# Design review of a nanobody against a YdhR family protein

The starting design is a nanobody (VHH) that sits across helix, loop and strand segments of a YdhR family protein from Mycobacteriales. Every structure and binding outcome here is computed, and none is measured.

Target sequence: MHAQLITYKPAGIDNDRYAAEFIEPFTEYFAGLDTLVTKVWFGSPDTPVHGGFYVWQNKEAMDAFMSSDAAKDIMSREYITELTSQDWPVNVPSSIRSRGLSEANAV

Starting nanobody: QVQLVESGGGLVQAGDSLRLSCAASGRNYNAFNMGWFRQAPGKERERVASISSSDGSTDYADSVKGRFTISRDNAKRTLYLQMNTLKPEDTAVYYCAAWWGSTPDYWGQGTQVTVSS

This is the structural model for those sequences.
């Protein structure tokens, strides 16, 4: 399993358009992505930093997403600014013990 | 959405040094892995050096290890390749590249490096 933190600052788009044009369609995209174990979305209308914490099945799954048309679409959007990405291998036993992963997700 | 422009190529003598620069434009520059590739006449394009956006780790082709150094200045949005102890076999067109995943998504137009003996 491989973890990823992506952060960015939405700028130059109002909250309703951001929700309709970005949050909603990419929520559905990630919900259908079989190689994504979990995603925790963060940020609210009043906070400057948005993003997600991802757990991928493996690093290869993360790399495939990062090279995908969906990832290129995200990077091309004018209102997605100051984007960063960091990634790490997952400590699976500790993550299960502290309820960050379920045993079903760990297989 | 990312544009890359190389500079600093030229004709030099064996044993000389050159420094290549790659100016990057576009949003979210800091999220991209970056690297230098080269293509000699009649050969396939090969990776020379790369630098990770995630942790800044570097990787080099065996043929350039100890002679070339990749570096990145995020404030200036510029990638560098310091090439020391140049050899005739380093003669190639050098390309700047950027990618989010595992393979290059964006390429510069290239800069010629010619090393005479």
């Amino acid at each position: 399993m491989h973890a990823q933190l992506i952060t960015y600052k939405p700028a130059g788009i109002d909250n309703d358009r951001y929700a309709a044009e970005f949050i909603e369609p990419f929520t559905e995209y990630f919900a259908g992505l079989d190689t994504l174990v979990t995603k925790v979305w963060f940020g609210s209308p009043d906070t400057p930093v948005h993003g997600g914490f991802y757990v991928w099945q493996n690093k290869e799954a993360m790399d495939a997403f990062m090279s995908s048309d969906a990832a290129k679409d995200i990077m091309s959007r004018e209102y997605i600014t100051e984007l960063t990405s960091q990634d790490w291998p997952v400590n699976v036993p500790s993550s299960i013990r502290s309820r960050g992963l379920s045993e079903a997700n760990a297989v | 959405q990312v544009q890359l422009v190389e500079s600093g190529g030229g004709l030099v003598q064996a044993g000389d040094s050159l420094r290549l620069s790659c100016a990057a434009s576009g949003r979210n520059y800091n999220a991209f892995n970056m690297g230098w590739f080269r293509q000699a006449p009649g050969k396939e394009r090969e990776r020379v050096a790369s630098i990770s956006s995630s942790d800044g780790s570097t990787d080099y082709a065996d043929s350039v290890k100890g002679r070339f150094t990749i570096s990145r200045d995020n404030a200036k949005r510029t990638l560098y390749l310091q090439m020391n102890t140049l050899k005739p076999e380093d003669t190639a067109v050098y390309y700047c590249a950027a990618w989010w995943g595992s393979t290059p998504d964006y390429w510069g137009q290239g800069t010629q490096v010619t090393v005479s003996s």

Numbering runs sequentially along each chain and follows no antibody scheme.

In CDR1, Arg27 and Asn28 hydrogen-bond to the target backbone between Ser76 and Leu83, while Ala31 rests on target Leu83 and Phe32 on target Met75. In CDR2, Ser54 bonds to Asp87 of the target strand. CDR3 faces the helical region: Trp100 covers target Met66, Ala71, Met75 and Leu83, Ser102 meets target Asp63 and Ser67, and Asp105 forms a salt bridge with target Lys72. Framework Gln1 touches target Ser76.

Each mutant is made from, and compared with, the best design so far, called the template.

## Ser54Ala

Ser54Ala is disfavored by the calculation and is dropped. The CDR2 serine hydrogen-bonds to both the backbone and side chain of target Asp87. Alanine lacks the hydroxyl, which may be why the mutant cannot be placed with confidence.

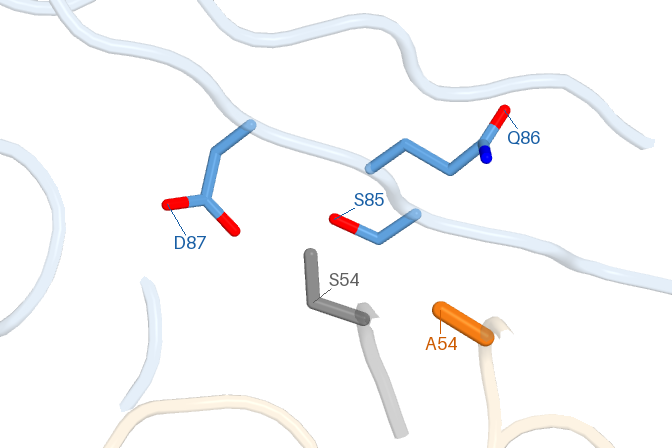
Ser54Ala beside target Ser85, Gln86 and Asp87, with the old side chain gray, the new one orange and target residues blue. The close-ups each come from a single predicted structure, whose polar contacts are dashed; the text goes by what most predictions agree on, which may be fewer bonds.

## Arg27His

Computed binding goes up with Arg27His, which becomes the template. Arginine bonds to the backbone of target Ser76 and leans on Glu78. Histidine instead bonds to the backbone of target Arg77, Glu78 and Ile80, lying against the latter two. Its compact polar ring appears to suit this loop. Elsewhere, binder Trp100 gains contact with target Phe65 and Ser85, while binder Asn28 lets go of target Glu82 and Leu83.

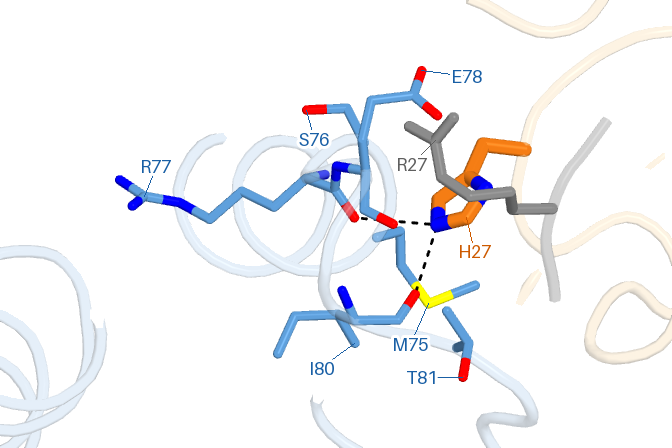
Arg27His beside target Ser76, Arg77, Glu78 and Ile80.

## Asn28Tyr

Asn28Tyr is predicted to be strongly deleterious. The template's asparagine hydrogen-bonds to the backbone of target Met75 and Ile80, whereas the mutant has no reliable placement. A bulky ring probably cannot stand in for a small amide so close to the target's main chain.

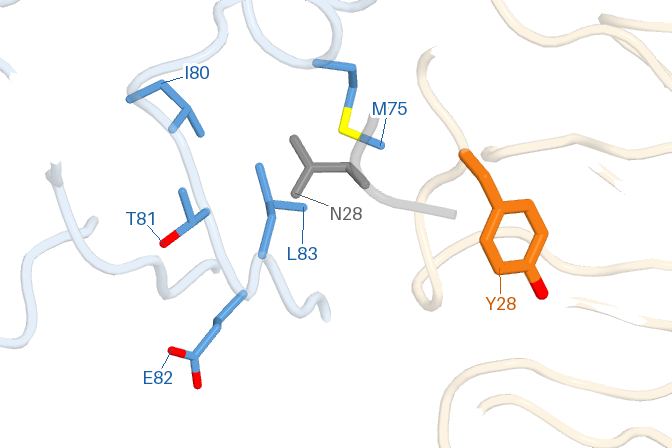
Asn28Tyr overlaid on the template's pose, near target Met75, Ile80 and Leu83.

## His27Lys

His27Lys is inferior by the score, so histidine stays. Lysine keeps the backbone bond to target Arg77 and contact with Glu78, but loses the bonds to Glu78 and Ile80. The accompanying shifts at binder Asn28 and Trp100 also reverse. As with arginine, a long, flexible cation seems a poorer fit than the ring.

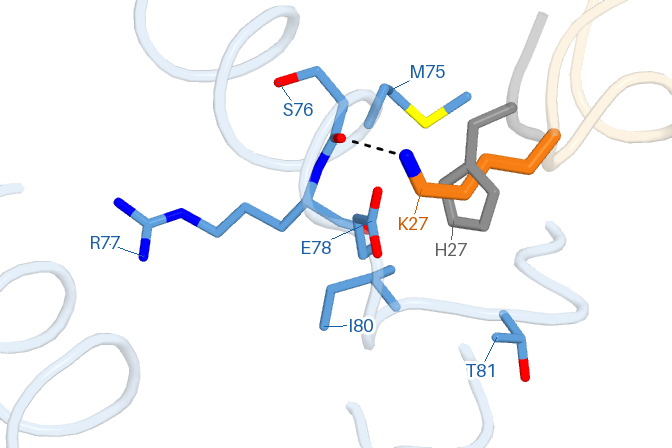
His27Lys beside target Arg77, Glu78 and Ile80.

## Asn28Asp and Ser102Thr

Together, Asn28Asp and Ser102Thr send computed binding sharply down, and neither is kept. No dependable complex emerges. Aspartate cannot donate hydrogen bonds to the backbone of target Met75 and Ile80 as an amide can, and threonine adds a methyl where the CDR3 serine meets target Asp63. Either change, or both, could be responsible.

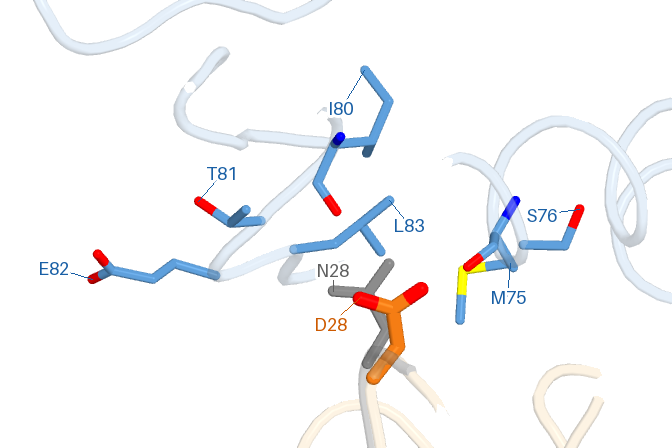
Asn28Asp overlaid on the template's pose, near target Met75, Ile80 and Leu83.

## Gly101Leu

Gly101Leu is expected to hurt greatly. This CDR3 glycine only grazes target Met66 and Ser67, and the mutant's position on the target is uncertain. Leucine may crowd the helix or prevent a loop shape that needs glycine.

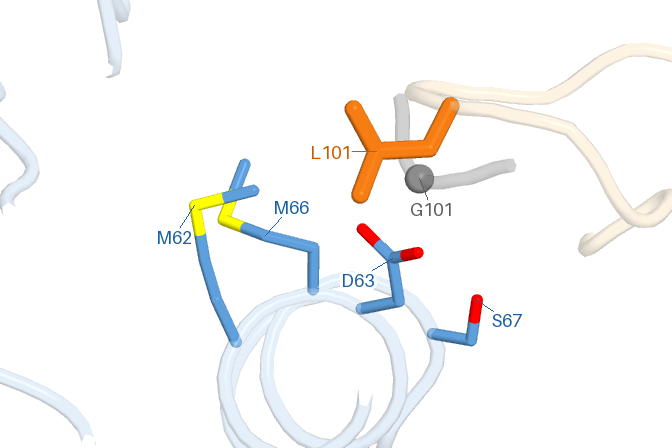
Gly101Leu beside target Met62, Asp63, Met66 and Ser67.

## Asp105Leu

The calculation disfavors Asp105Leu. The CDR3 aspartate lies against target Lys72 and pairs with its charge. Leucine cannot form that salt bridge, a likely reason the mutant finds no convincing pose.

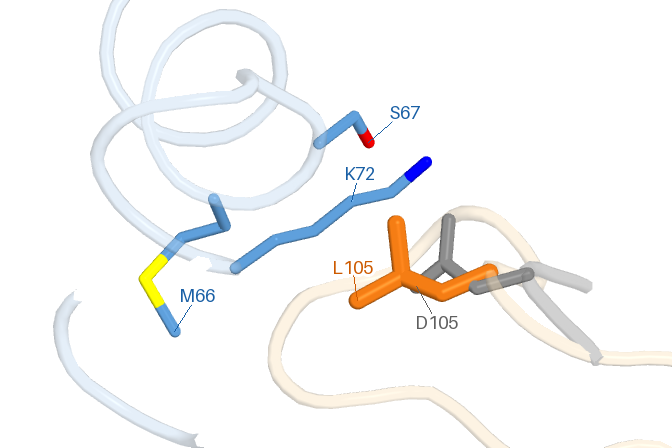
Asp105Leu with target Met66, Ser67 and Lys72.

## Phe32Met

Phe32Met is predicted to be neutral, and the template keeps phenylalanine. The ring rests on target Met75, whereas methionine makes no consistent contact. Other contacts shift in ways that may cancel: binder Asn28 regains target Leu83, binder His27 trades its bond to target Glu78 for contact with Ser76, and binder Trp100 loses target Ile6 and Phe65.

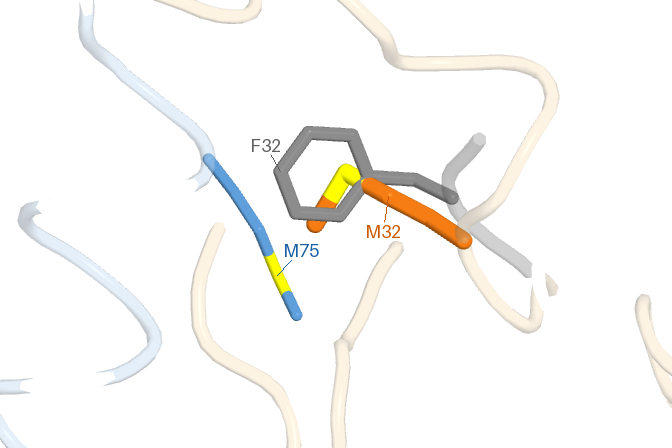
Phe32Met beside target Met75.

## Asn28Ser

Asn28Ser is far inferior by the score. The backbone bonds to target Met75 and Ile80 give way to an uncertain pose. Serine is polar, but probably too short to bridge the same groups.

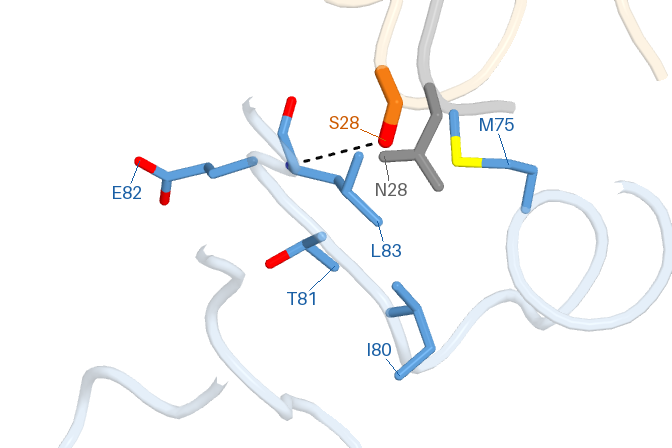
Asn28Ser beside target Met75, Ile80, Glu82 and Leu83.

## Asn28Val

With Asn28Val, computed binding falls steeply, so asparagine stays. Valine's branched, nonpolar side chain cannot hydrogen-bond to the target loop, and no trustworthy placement results. The amide itself appears to be what this position needs.

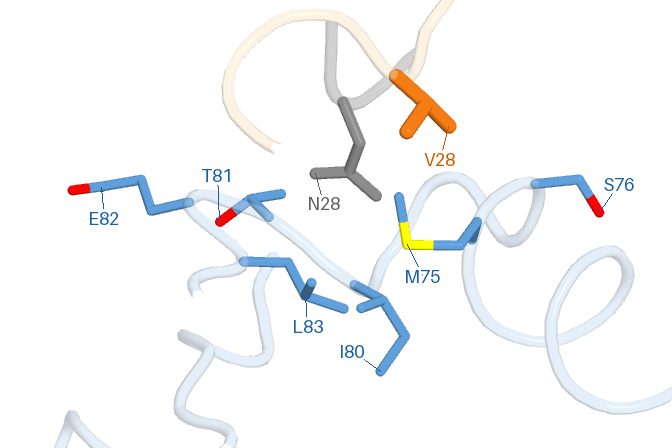
Asn28Val overlaid on the template's pose, near target Met75, Ile80 and Leu83.

## Asn30Leu and Trp100Met

The pair Asn30Leu and Trp100Met is predicted to be beneficial, and both enter the template. In CDR1, Asn30 has no steady partner, and leucine just brushes target Leu83. In CDR3, methionine keeps tryptophan's contacts with target Met66, Ala71 and Met75 but gives up Ile6, Phe65, Leu83 and Ser85.

Binder Asn28 gains backbone bonds to target Glu82 and Leu83 and packing against Met75, while binder His27 loses its bond to target Glu78. A slimmer residue at 100 may let CDR1 settle differently, but neither mutation can be credited alone.

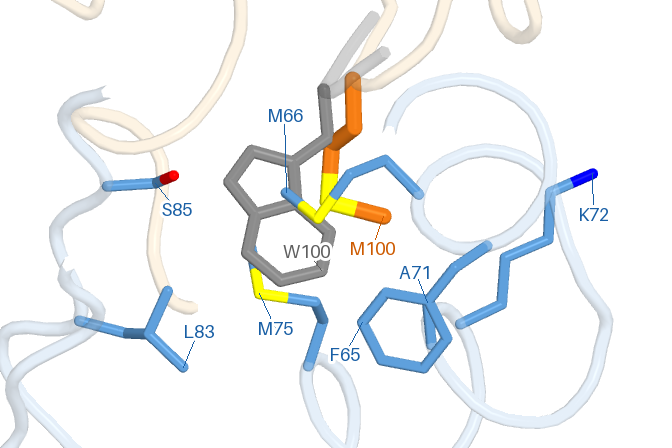
Trp100Met among target Phe65, Met66, Ala71, Met75 and Leu83.

## Tyr106Trp

Tyr106Trp is favored by the calculation and is carried forward. The CDR3 tyrosine has no stable contact, and tryptophan only skims target Lys72. So faint a contact does not explain the gain.

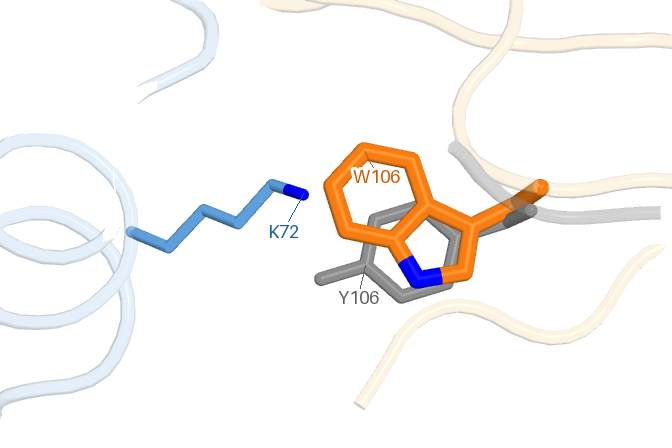
Tyr106Trp beside target Lys72.

## Ala31Tyr

Ala31Tyr is strongly disfavored by the calculation. The CDR1 alanine nestles against target Met75 and Leu83, while the mutant cannot be reliably positioned. Tyrosine's long, rigid side chain probably exceeds the available space.

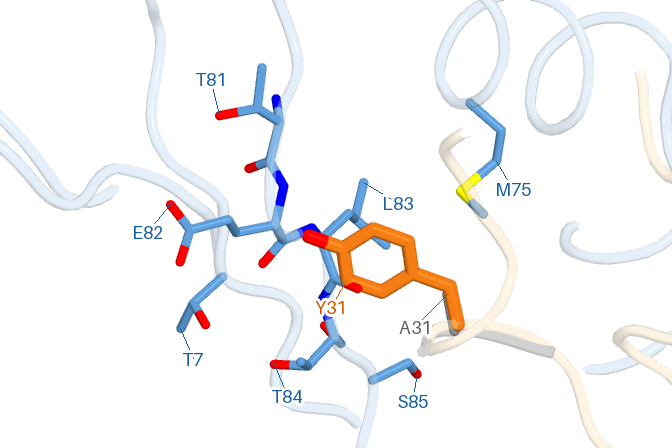
Ala31Tyr overlaid on the template's pose, near target Met75, Leu83, Thr84 and Ser85.

## Met100Ile

Met100Ile is expected to hurt badly. The template's methionine lies across target Met66, Ala71, Lys72 and Met75, and isoleucine leaves the pose in doubt. Both are hydrophobic, so shape is the likelier cause: unlike methionine and tryptophan, isoleucine branches right beside the backbone.

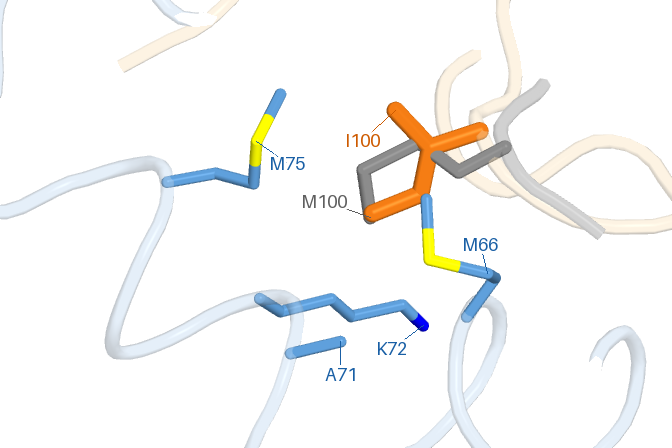
Met100Ile among target Met66, Ala71, Lys72 and Met75.

## Gly101Asp

Computed binding drops sharply with Gly101Asp. Glycine lightly touches target Asp63, Met66 and Ser67, and the mutant has no well-defined placement. Repulsion from target Asp63 may contribute, but the similar result with leucine points to limited room or backbone geometry.

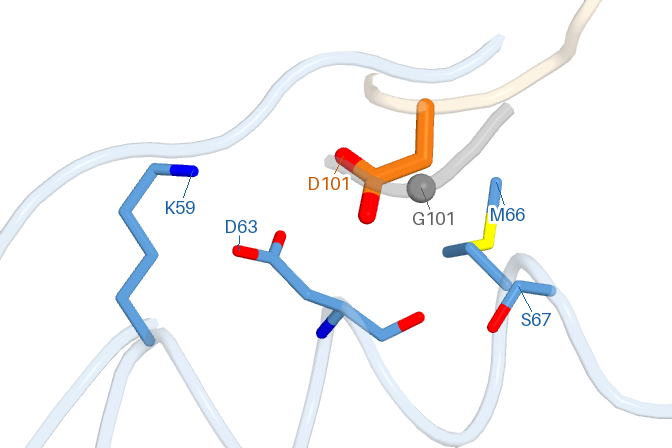
Gly101Asp beside target Lys59, Asp63, Met66 and Ser67.

## Ala31Ile

Ala31Ile is superior by the score and joins the template. Where alanine touches target Met75 and Leu83, isoleucine reaches Met66, Leu83, Thr84 and Ser85, and its backbone hydrogen-bonds to that of Leu83. Binder Trp106 also settles onto target Lys72 and Met75. A medium-sized aliphatic group seems to fill the space while aligning CDR1 with the target chain.

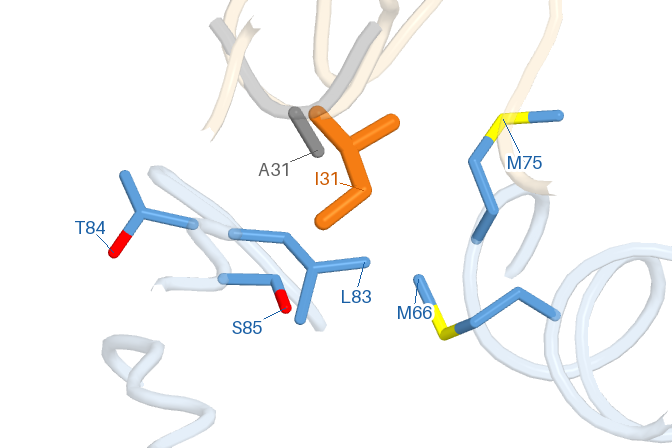
Ala31Ile among target Met66, Met75, Leu83, Thr84 and Ser85.

## Ile31Leu

Ile31Leu is predicted to be deleterious. Leucine touches the same target residues, but the backbone bond to Leu83 disappears, and binder Trp106 loses target Lys72. Since the two side chains are equal in size, isoleucine's branching may be what positions the main chain.

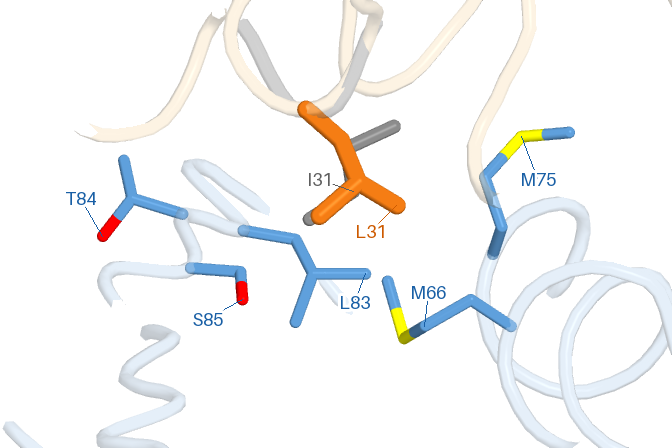
Ile31Leu among target Met66, Met75, Leu83, Thr84 and Ser85.

## Ser53Gly

Ser53Gly leaves computed binding about level and is not adopted. Either residue at this CDR2 position makes only glancing contact with target Ser85, suggesting that the hydroxyl matters little. Binder His27 loses its packing against target Glu78 at no evident cost.

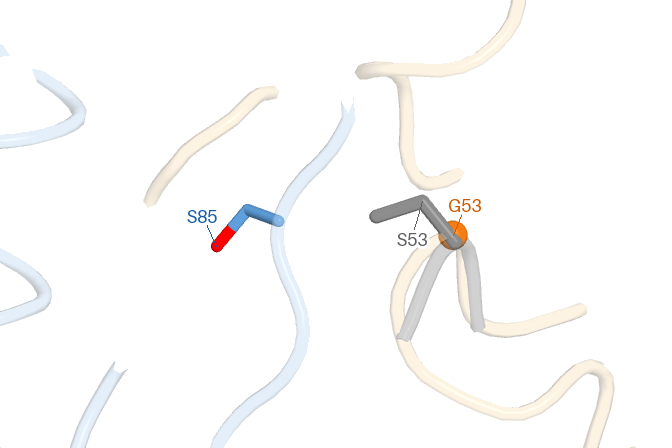
Ser53Gly beside target Ser85.

## The resulting design and what the target wants

The best design carries Arg27His, Asn30Leu, Ala31Ile, Trp100Met and Tyr106Trp. It is far superior to the start by the score, and its interface is predicted with confidence.

Final sequence: QVQLVESGGGLVQAGDSLRLSCAASGHNYLIFNMGWFRQAPGKERERVASISSSDGSTDYADSVKGRFTISRDNAKRTLYLQMNTLKPEDTAVYYCAAWMGSTPDWWGQGTQVTVSS

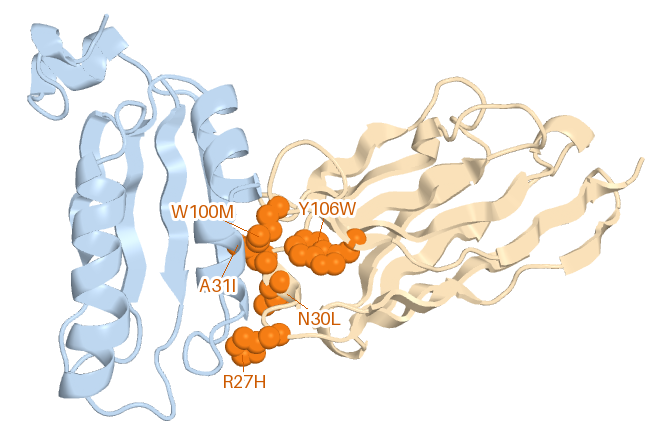
The whole final complex, with the target pale blue, the binder pale orange and side chains that differ from the start as orange spheres.

Along the target's Met75 to Leu83 stretch, the predictions favor compact polar side chains that bond to backbone: histidine at binder position 27 and, especially, asparagine at 28. Around target Met66, Met75 and Leu83, they favor hydrophobic groups of particular shapes, namely isoleucine at binder position 31, tryptophan at 106, and methionine at 100 in combination with leucine at 30. At the edges, they favor keeping binder Ser54 for target Asp87 and binder Asp105 for target Lys72.

Binder positions 32 and 53 tolerate the one replacement tried at each. The predictions argue against replacing Asn28, adding a side chain at Gly101, removing the polar groups at 54 or 105, or placing a long cation at 27, tyrosine or leucine at 31, or isoleucine at 100.